Designing a minibinder against a DUF3783 domain-containing protein

The target was a DUF3783 domain-containing protein from Clostridiaceae.

Target sequence: MSRRSIIVFGFNDVEKSKLKAIANKYRSETIIIENNMMNLKMEEIVHGLKLNKSMIEGKKENLINEKVILFNDFKEEDLNKIIGDIRVCKDLNCILAVVTPTSINWTFEYLVYHLIEEREWFKNNNQ

Starting binder sequence: MTEAERAIEALERRAERVERALDRVEYGRLSPERREYLLDVIHFNVLQTYREAKATEEDPEFRGLEERRERLEALLVEYYRELARLRRQ

Computed backbone of the complex, before any changes:
Amino acid sequence: MSRRSIIVFGFNDVEKSKLKAIANKYRSETIIIENNMMNLKMEEIVHGLKLNKSMIEGKKENLINEKVILFNDFKEEDLNKIIGDIRVCKDLNCILAVVTPTSINWTFEYLVYHLIEEREWFKNNNQ
Amino acid sequence: MTEAERAIEALERRAERVERALDRVEYGRLSPERREYLLDVIHFNVLQTYREAKATEEDPEFRGLEERRERLEALLVEYYRELARLRRQ
């Protein structure tokens, strides 16, 4: 059922290949999110439910222009290590977050907008 | 100790590790490469611990723990400011 995974969005093919190689070091799957998957719930994504070829094609609204990596089912030690490996690669600069018991119930799109809003809050709330 | 109390305590311990890591960056003699690595890990952990603390606000199992959550959030905001300062060096 639950497998260690990284969920990635917004990367080109070269970057995806680097991420797959890094994830493999940690015996982690790499799940690639495409624009037509934005409304999938995180629970469906991490468990592979409804990730088939009959994805909803009529909802191609690309409102997010961000690179994102979400971590699922990593223990703290491995999490710190994989984050370090990713940050060594300067072209993989992106939003990093863990899928939590709260965010598992959100859609990918809602989670990403939440993370963007949080980033803006931290930029502004230090005055 | 309840399961919610254990969860908050775990977040508090993570915040303590963040504080120690910030001290290592400021007062330790780290190579530039190791310094950048540690700053990146701290950055992630500050944000993620904050997210997890804030998420307990909506969870009824965490009733009675609001004061600890708020204190933890305030500490993490301060650690974020320290992180920003250290990056400018």

Nothing was measured in the laboratory, so every structure and binding effect described here is a computational prediction.

The first design carried R17→E + L47→Q. R17, in the binder's first helix, had formed a salt bridge with target E76, and L47, in the second helix, had rested against target F122. By the model, this design was less likely to bind than the starting one, which remained the current lead. No reliable bound structure emerged. Glutamate could repel E76, and polar glutamine may have been a poorer neighbor for an aromatic ring, but the two effects could not be separated.

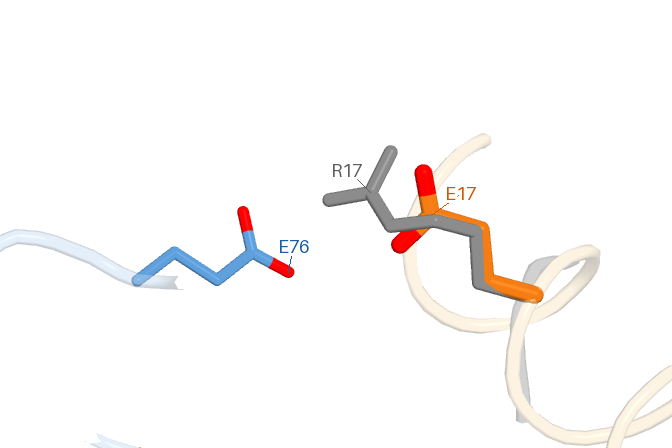
R17→E is shown with target E76; in the close-ups, the old side chain is gray, the new one orange and the target's residues blue. The close-ups each come from a single predicted structure, whose polar contacts are dashed; a bond that most other predictions lack is treated as absent in the text.

Next came L47→S + R81→Q. Binder L47 had contacted target F122, while R81, in the third helix, had hydrogen-bonded to the backbone of target N125 and touched N126. Binding became far less likely in the model, which could not settle on a pose. Serine offers little nonpolar surface and glutamine has a shorter reach than arginine, so either could have loosened this end of the interface.

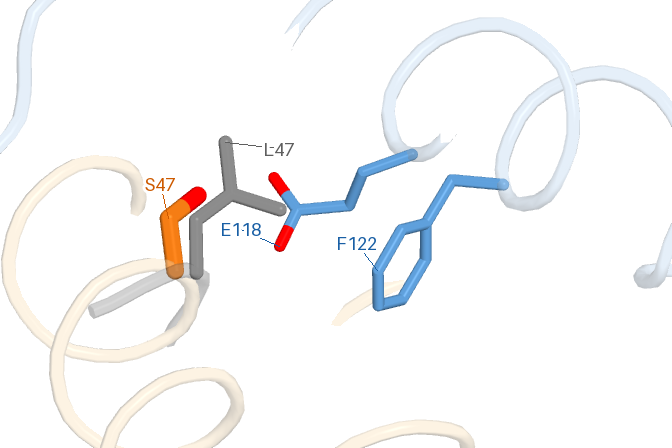
L47→S is shown with target E118 and F122, with the variant laid onto the earlier design's pose.

The third design combined R51→G + Y80→W. R51, in the binder's second helix, had made a salt bridge with target E118, hydrogen-bonded to the backbone of L96 and lain against A97 and L115. Binder Y80, in the third helix, had touched target F122. The model rated the pair far less likely to bind and gave no dependable complex. Glycine removes the whole side chain and tends to destabilize helices, although the bulkier tryptophan may also have contributed.

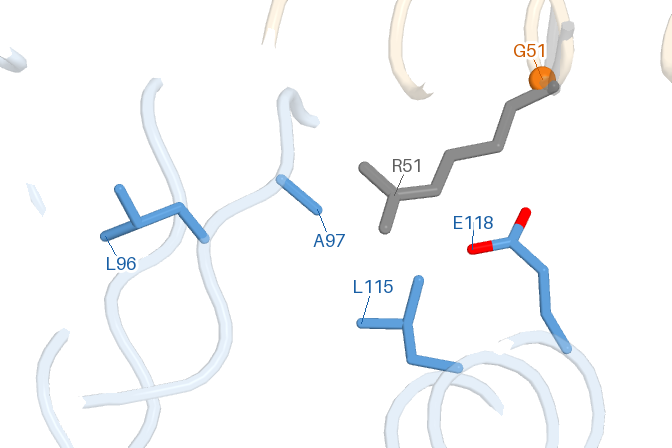
R51→G is shown with target L96, A97, L115 and E118, with the variant superimposed on the earlier design's pose.

R17→M + R51→F replaced the binder arginines that had paired with target E76 and E118, respectively. This design was far less likely to bind, by the model, and its placement was uncertain. Both new side chains were hydrophobic, so neither could make a salt bridge, and phenylalanine could not donate the hydrogen bond to the target backbone.

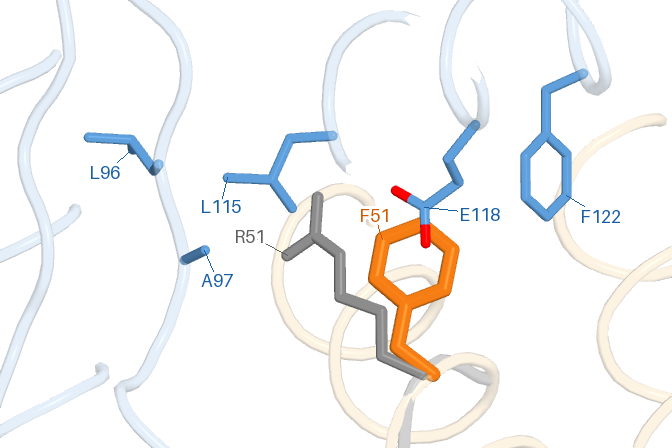
R51→F is shown with target L96, A97, L115, E118 and F122, with the variant laid onto the earlier design's pose.

R34→E + L83→V changed positions in the binder's second and third helices, neither of which had been in steady contact with the target. The model judged the result far more likely to bind, and it became the current lead, with both mutations carried forward. The new residues also made no lasting target contact, so the gain had no direct explanation. The complex did show a salt bridge between binder E36 and target K90 that the starting design lacked. A shift in charge or helix packing might have helped, but neither mutation was tested alone.

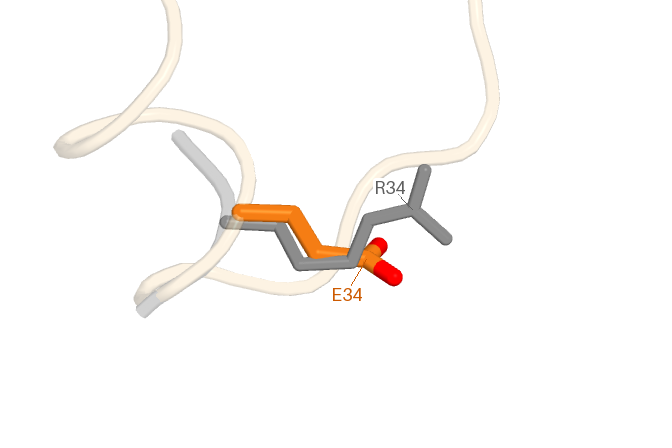
R34→E is shown with no target residue close enough to be drawn.

R51→Y + A55→V was then made on that lead. Binder R51 had held target E118 and the L96 backbone, and A55, one helical turn along, had touched target T102. Predicted binding was far less likely. Y51 hydrogen-bonded to target S103 and the V98 backbone and lay against T100, L111, H114 and L115, while V55 touched T102, W106 and H114. Elsewhere, binder Q48, E52 and D59 gained contacts, but E36 lost target K90, and F44 lost A97 and V98. The interface seemed to have shifted, with the new contacts failing to make up for the old ones.

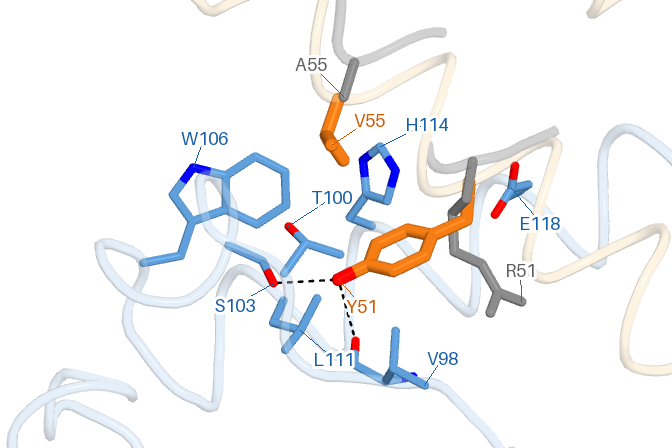
R51→Y + A55→V is shown with target V98, T100, S103, W106, L111, H114 and E118.

The single mutation E36→Q altered the second-helix glutamate that had paired with target K90. By the model, the design was far less likely to bind than the current lead. Q36 kept no steady contact with the target. Because glutamine is nearly the same size as glutamate but neutral, the comparison suggested that the negative charge was what mattered here.

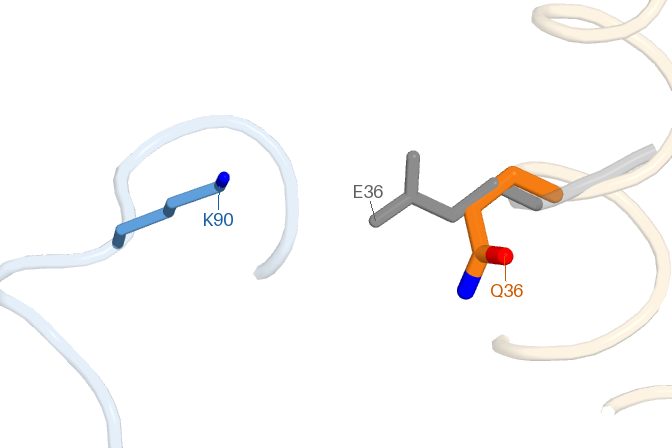
E36→Q is shown with target K90.

R51→E reversed the charge of the binder residue that had paired with target E118 and bonded to the L96 backbone. The model found binding far less likely and could not place the binder with confidence. This mutation showed that changing position 51 alone could do major damage. Glutamate probably repelled E118, and it could not donate a hydrogen bond to a backbone carbonyl.

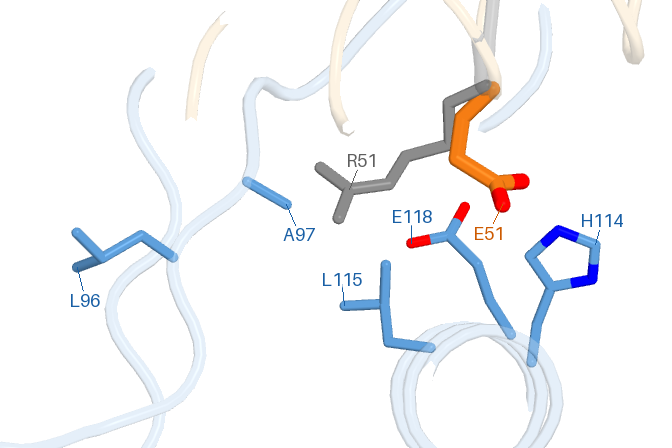
R51→E is shown with target L96, A97, H114, L115 and E118, with the variant superimposed on the earlier design's pose.

Q48→L changed a second-helix residue that had lain against target V98 and hydrogen-bonded to its backbone. The resulting design was far less likely to bind in the model. Leucine still touched V98 but made no hydrogen bond, and binder R51 lost its own bond to the L96 backbone, although binder D40 gained a salt bridge with target R87. V98 and L96 lie in a target strand, and covering a strand's backbone without supplying polar partners was a plausible cost.

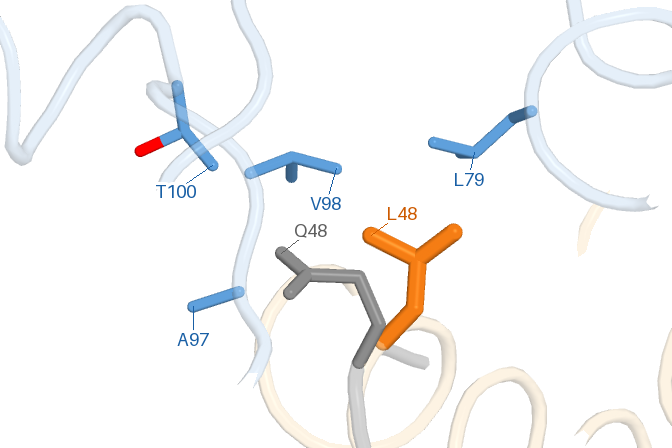
Q48→L is shown with target L79, A97, V98 and T100.

F44→R + N45→L changed neighbors in the middle of the binder's second helix. F44 had nestled among target L79, I83, L96, A97 and V98, and N45 had hydrogen-bonded to target N80. The model considered this design far less likely to bind, and no trustworthy pose was found. The pair put a charge against a hydrophobic patch and a nonpolar group against an amide, and either mismatch could have been responsible.

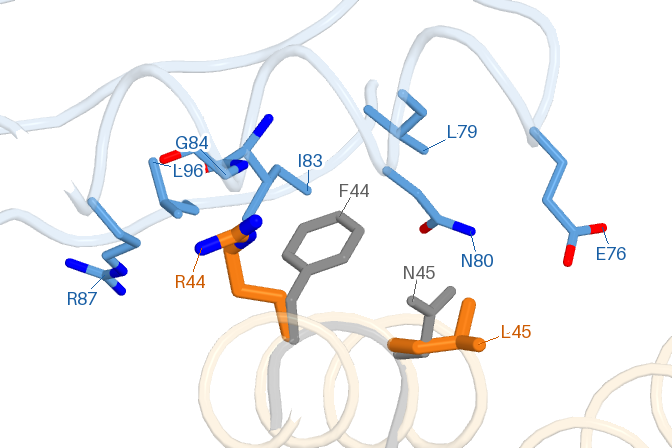
F44→R + N45→L is shown with target E76, L79, N80, I83, G84, R87 and L96, with the variant laid onto the earlier design's pose.

Q48→N + R51→K made conservative substitutions at the binder residues that had bonded to the target backbone at V98 and L96. Binding was far less likely, by the model, and the bound arrangement was uncertain. Asparagine keeps the amide but is shorter, while lysine keeps the charge but lacks arginine's broad, flat hydrogen-bonding group. Reach and geometry probably mattered, though the loss could not be assigned to either mutation.

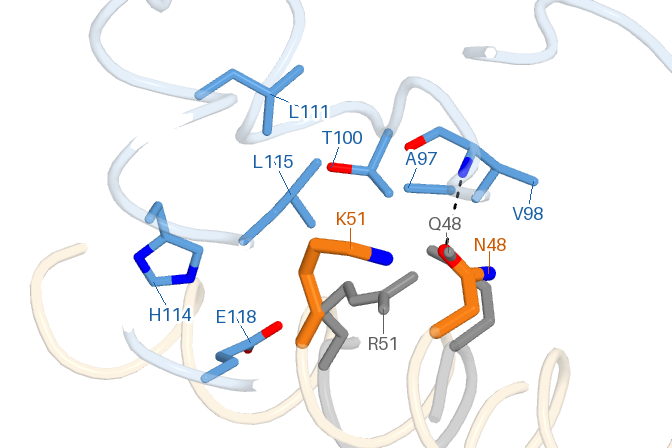
R51→K + Q48→N is shown with target A97, V98, T100, L111, H114, L115 and E118.

L47→F + A55→V enlarged the binder side chains that had touched target F122 and T102, respectively. The model scored this design as far less likely to bind. Both residues kept the same partners, so the contacts did not explain the drop. Crowding was one possibility, and valine's weaker preference for helices was another.

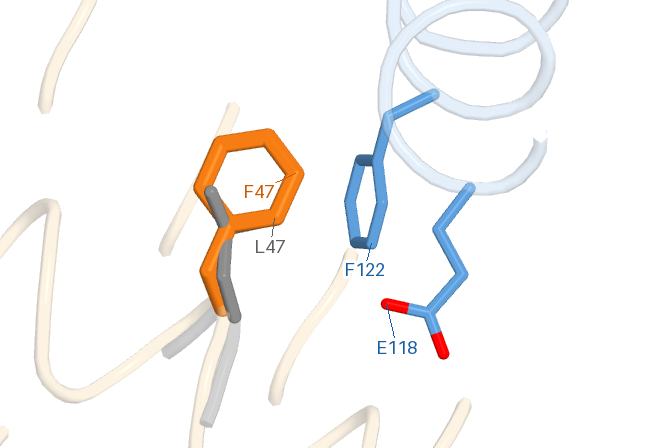
L47→F is shown with target E118 and F122.

N45→T replaced the binder asparagine that had hydrogen-bonded to target N80. Compared with the current lead, the design was less likely to bind in the model. T45 only grazed N80. Threonine can form hydrogen bonds, but its hydroxyl sits close to the backbone and probably could not reach this partner.

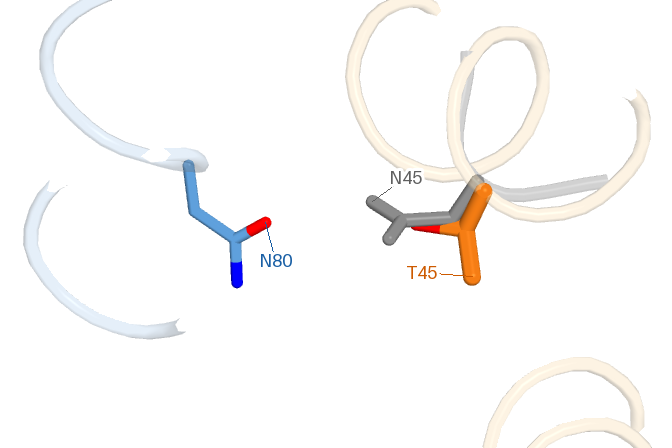
N45→T is shown with target N80.

Q48→N + R51→Q again changed the binder residues that had bonded to the target strand, with R51 also pairing with E118. The prediction was that binding was far less likely, and no convincing complex formed. Both side chains were shorter and the positive charge was gone, so these polar replacements presumably could not rebuild the original network.

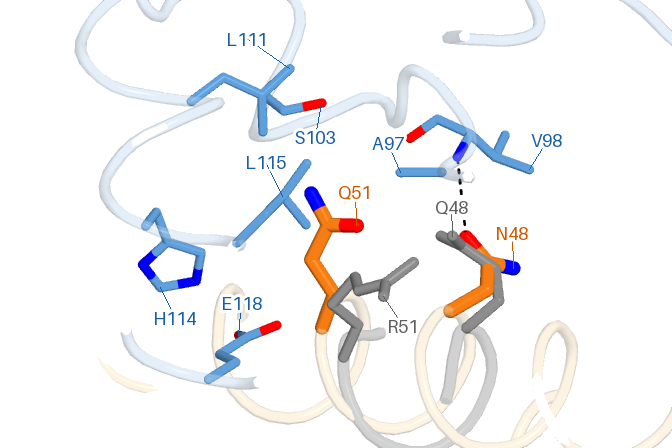
R51→Q + Q48→N is shown with target A97, V98, S103, L111, H114, L115 and E118.

F44→Q removed the binder ring that had sat among target L79, I83, L96, A97 and V98. By the model, this mutation alone made binding far less likely. Glutamine retained contact with I83 and L96 but lost the rest. A thinner, polar side chain seemed unable to fill the hydrophobic patch as phenylalanine had.

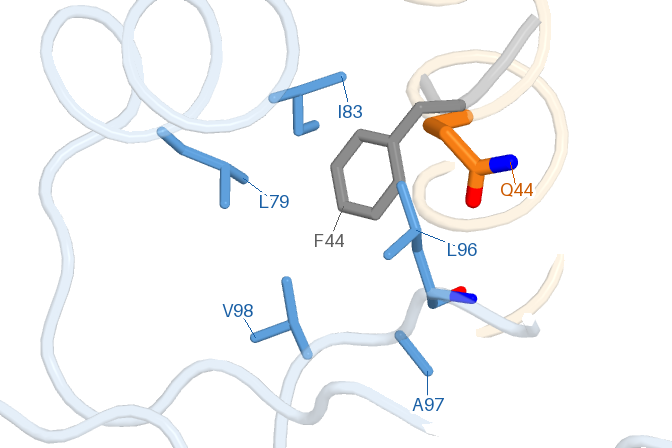
F44→Q is shown with target L79, I83, L96, A97 and V98.

R24→E reversed a charge in the binder's first helix, at a position with no persistent target contact. The model rated the design more likely to bind, and it became the current lead. E24 stayed clear of the target too, so direct contacts did not account for the gain. A more negative binder may have suited nearby target residues such as K81, R87 and K90, or the mutation may have eased repulsion among the binder's own arginines.

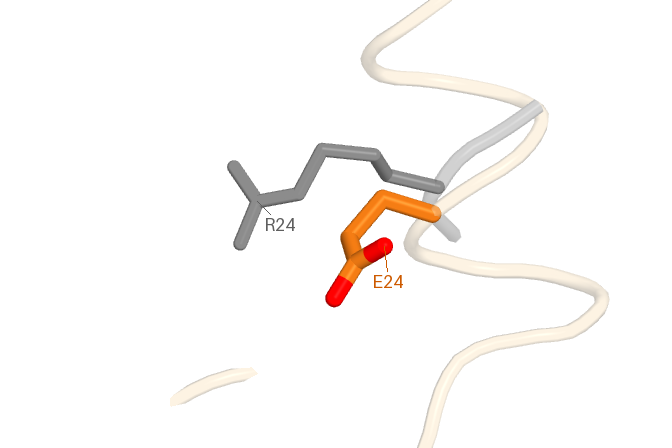
R24→E is shown with no target residue near enough to be drawn.

R17→N + Y37→T was made on this new lead. Binder R17 had paired with target E76, and Y37, in the second helix, had rested on target G84. The design was about as likely to bind, by the model, and the current lead was kept. N17 only brushed E76, while T37 still touched G84. Neither that salt bridge nor the aromatic ring appeared essential in this background.

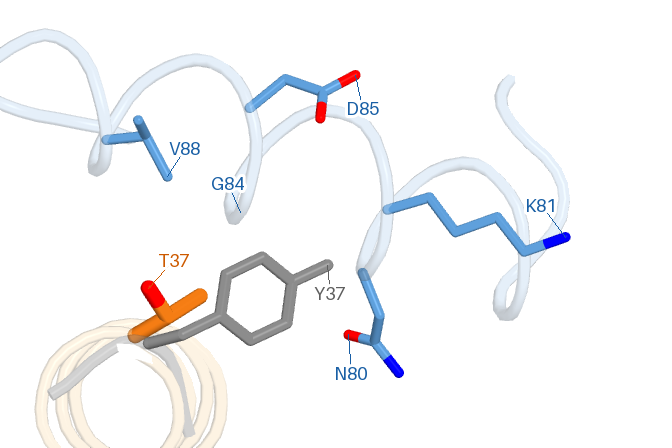
Y37→T is shown with target N80, K81, G84, D85 and V88.

The best design overall carried R24→E + R34→E + L83→V. By the model, it was far more likely to bind than the starting design, and its interface was predicted with confidence.

Final binder sequence: MTEAERAIEALERRAERVERALDEVEYGRLSPEEREYLLDVIHFNVLQTYREAKATEEDPEFRGLEERRERLEALLVEYYREVARLRRQ

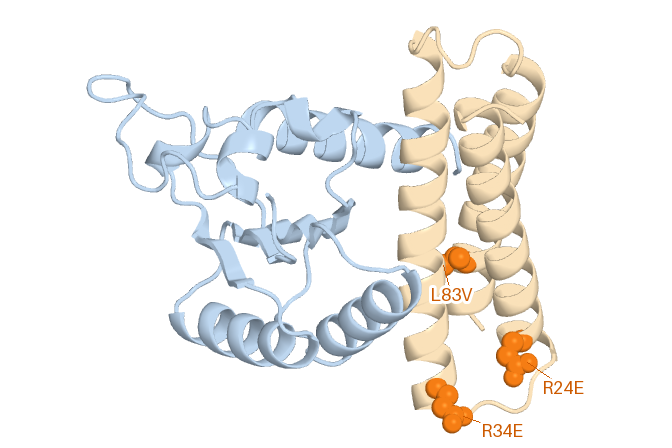
The whole final complex is shown with the target in pale blue, the binder in pale orange and the side chains that differ from the start as orange spheres.

For this target, the predictions favored an interface carried by the binder's second helix. Single mutations supported a large hydrophobic ring at 44 against target L79, I83, L96 and A97, a negative charge at 36 facing K90, asparagine at 45 for N80, and glutamine at 48 for the V98 backbone. Arginine at 51 served both E118 and the L96 backbone, and every design that replaced it fared far worse, though most carried a second mutation. Leucine at 47 against target F122 and alanine at 55 against T102 were also worth keeping, on the weaker evidence of paired mutations. Binder Y50, V77 and Y80 covered target W121 and F122, but their individual importance was not established.

The predictions argued against putting polar residues at 44, neutralizing 36, shortening or removing the hydrogen-bonding side chains at 45, 48 and 51, and adding bulk at 47 and 55 together. Positions 17 and 37 looked more tolerant. The predicted gains came from outside the contact surface, with glutamate at 24 and with glutamate at 34 alongside valine at 83, while the residues facing the target stayed unchanged.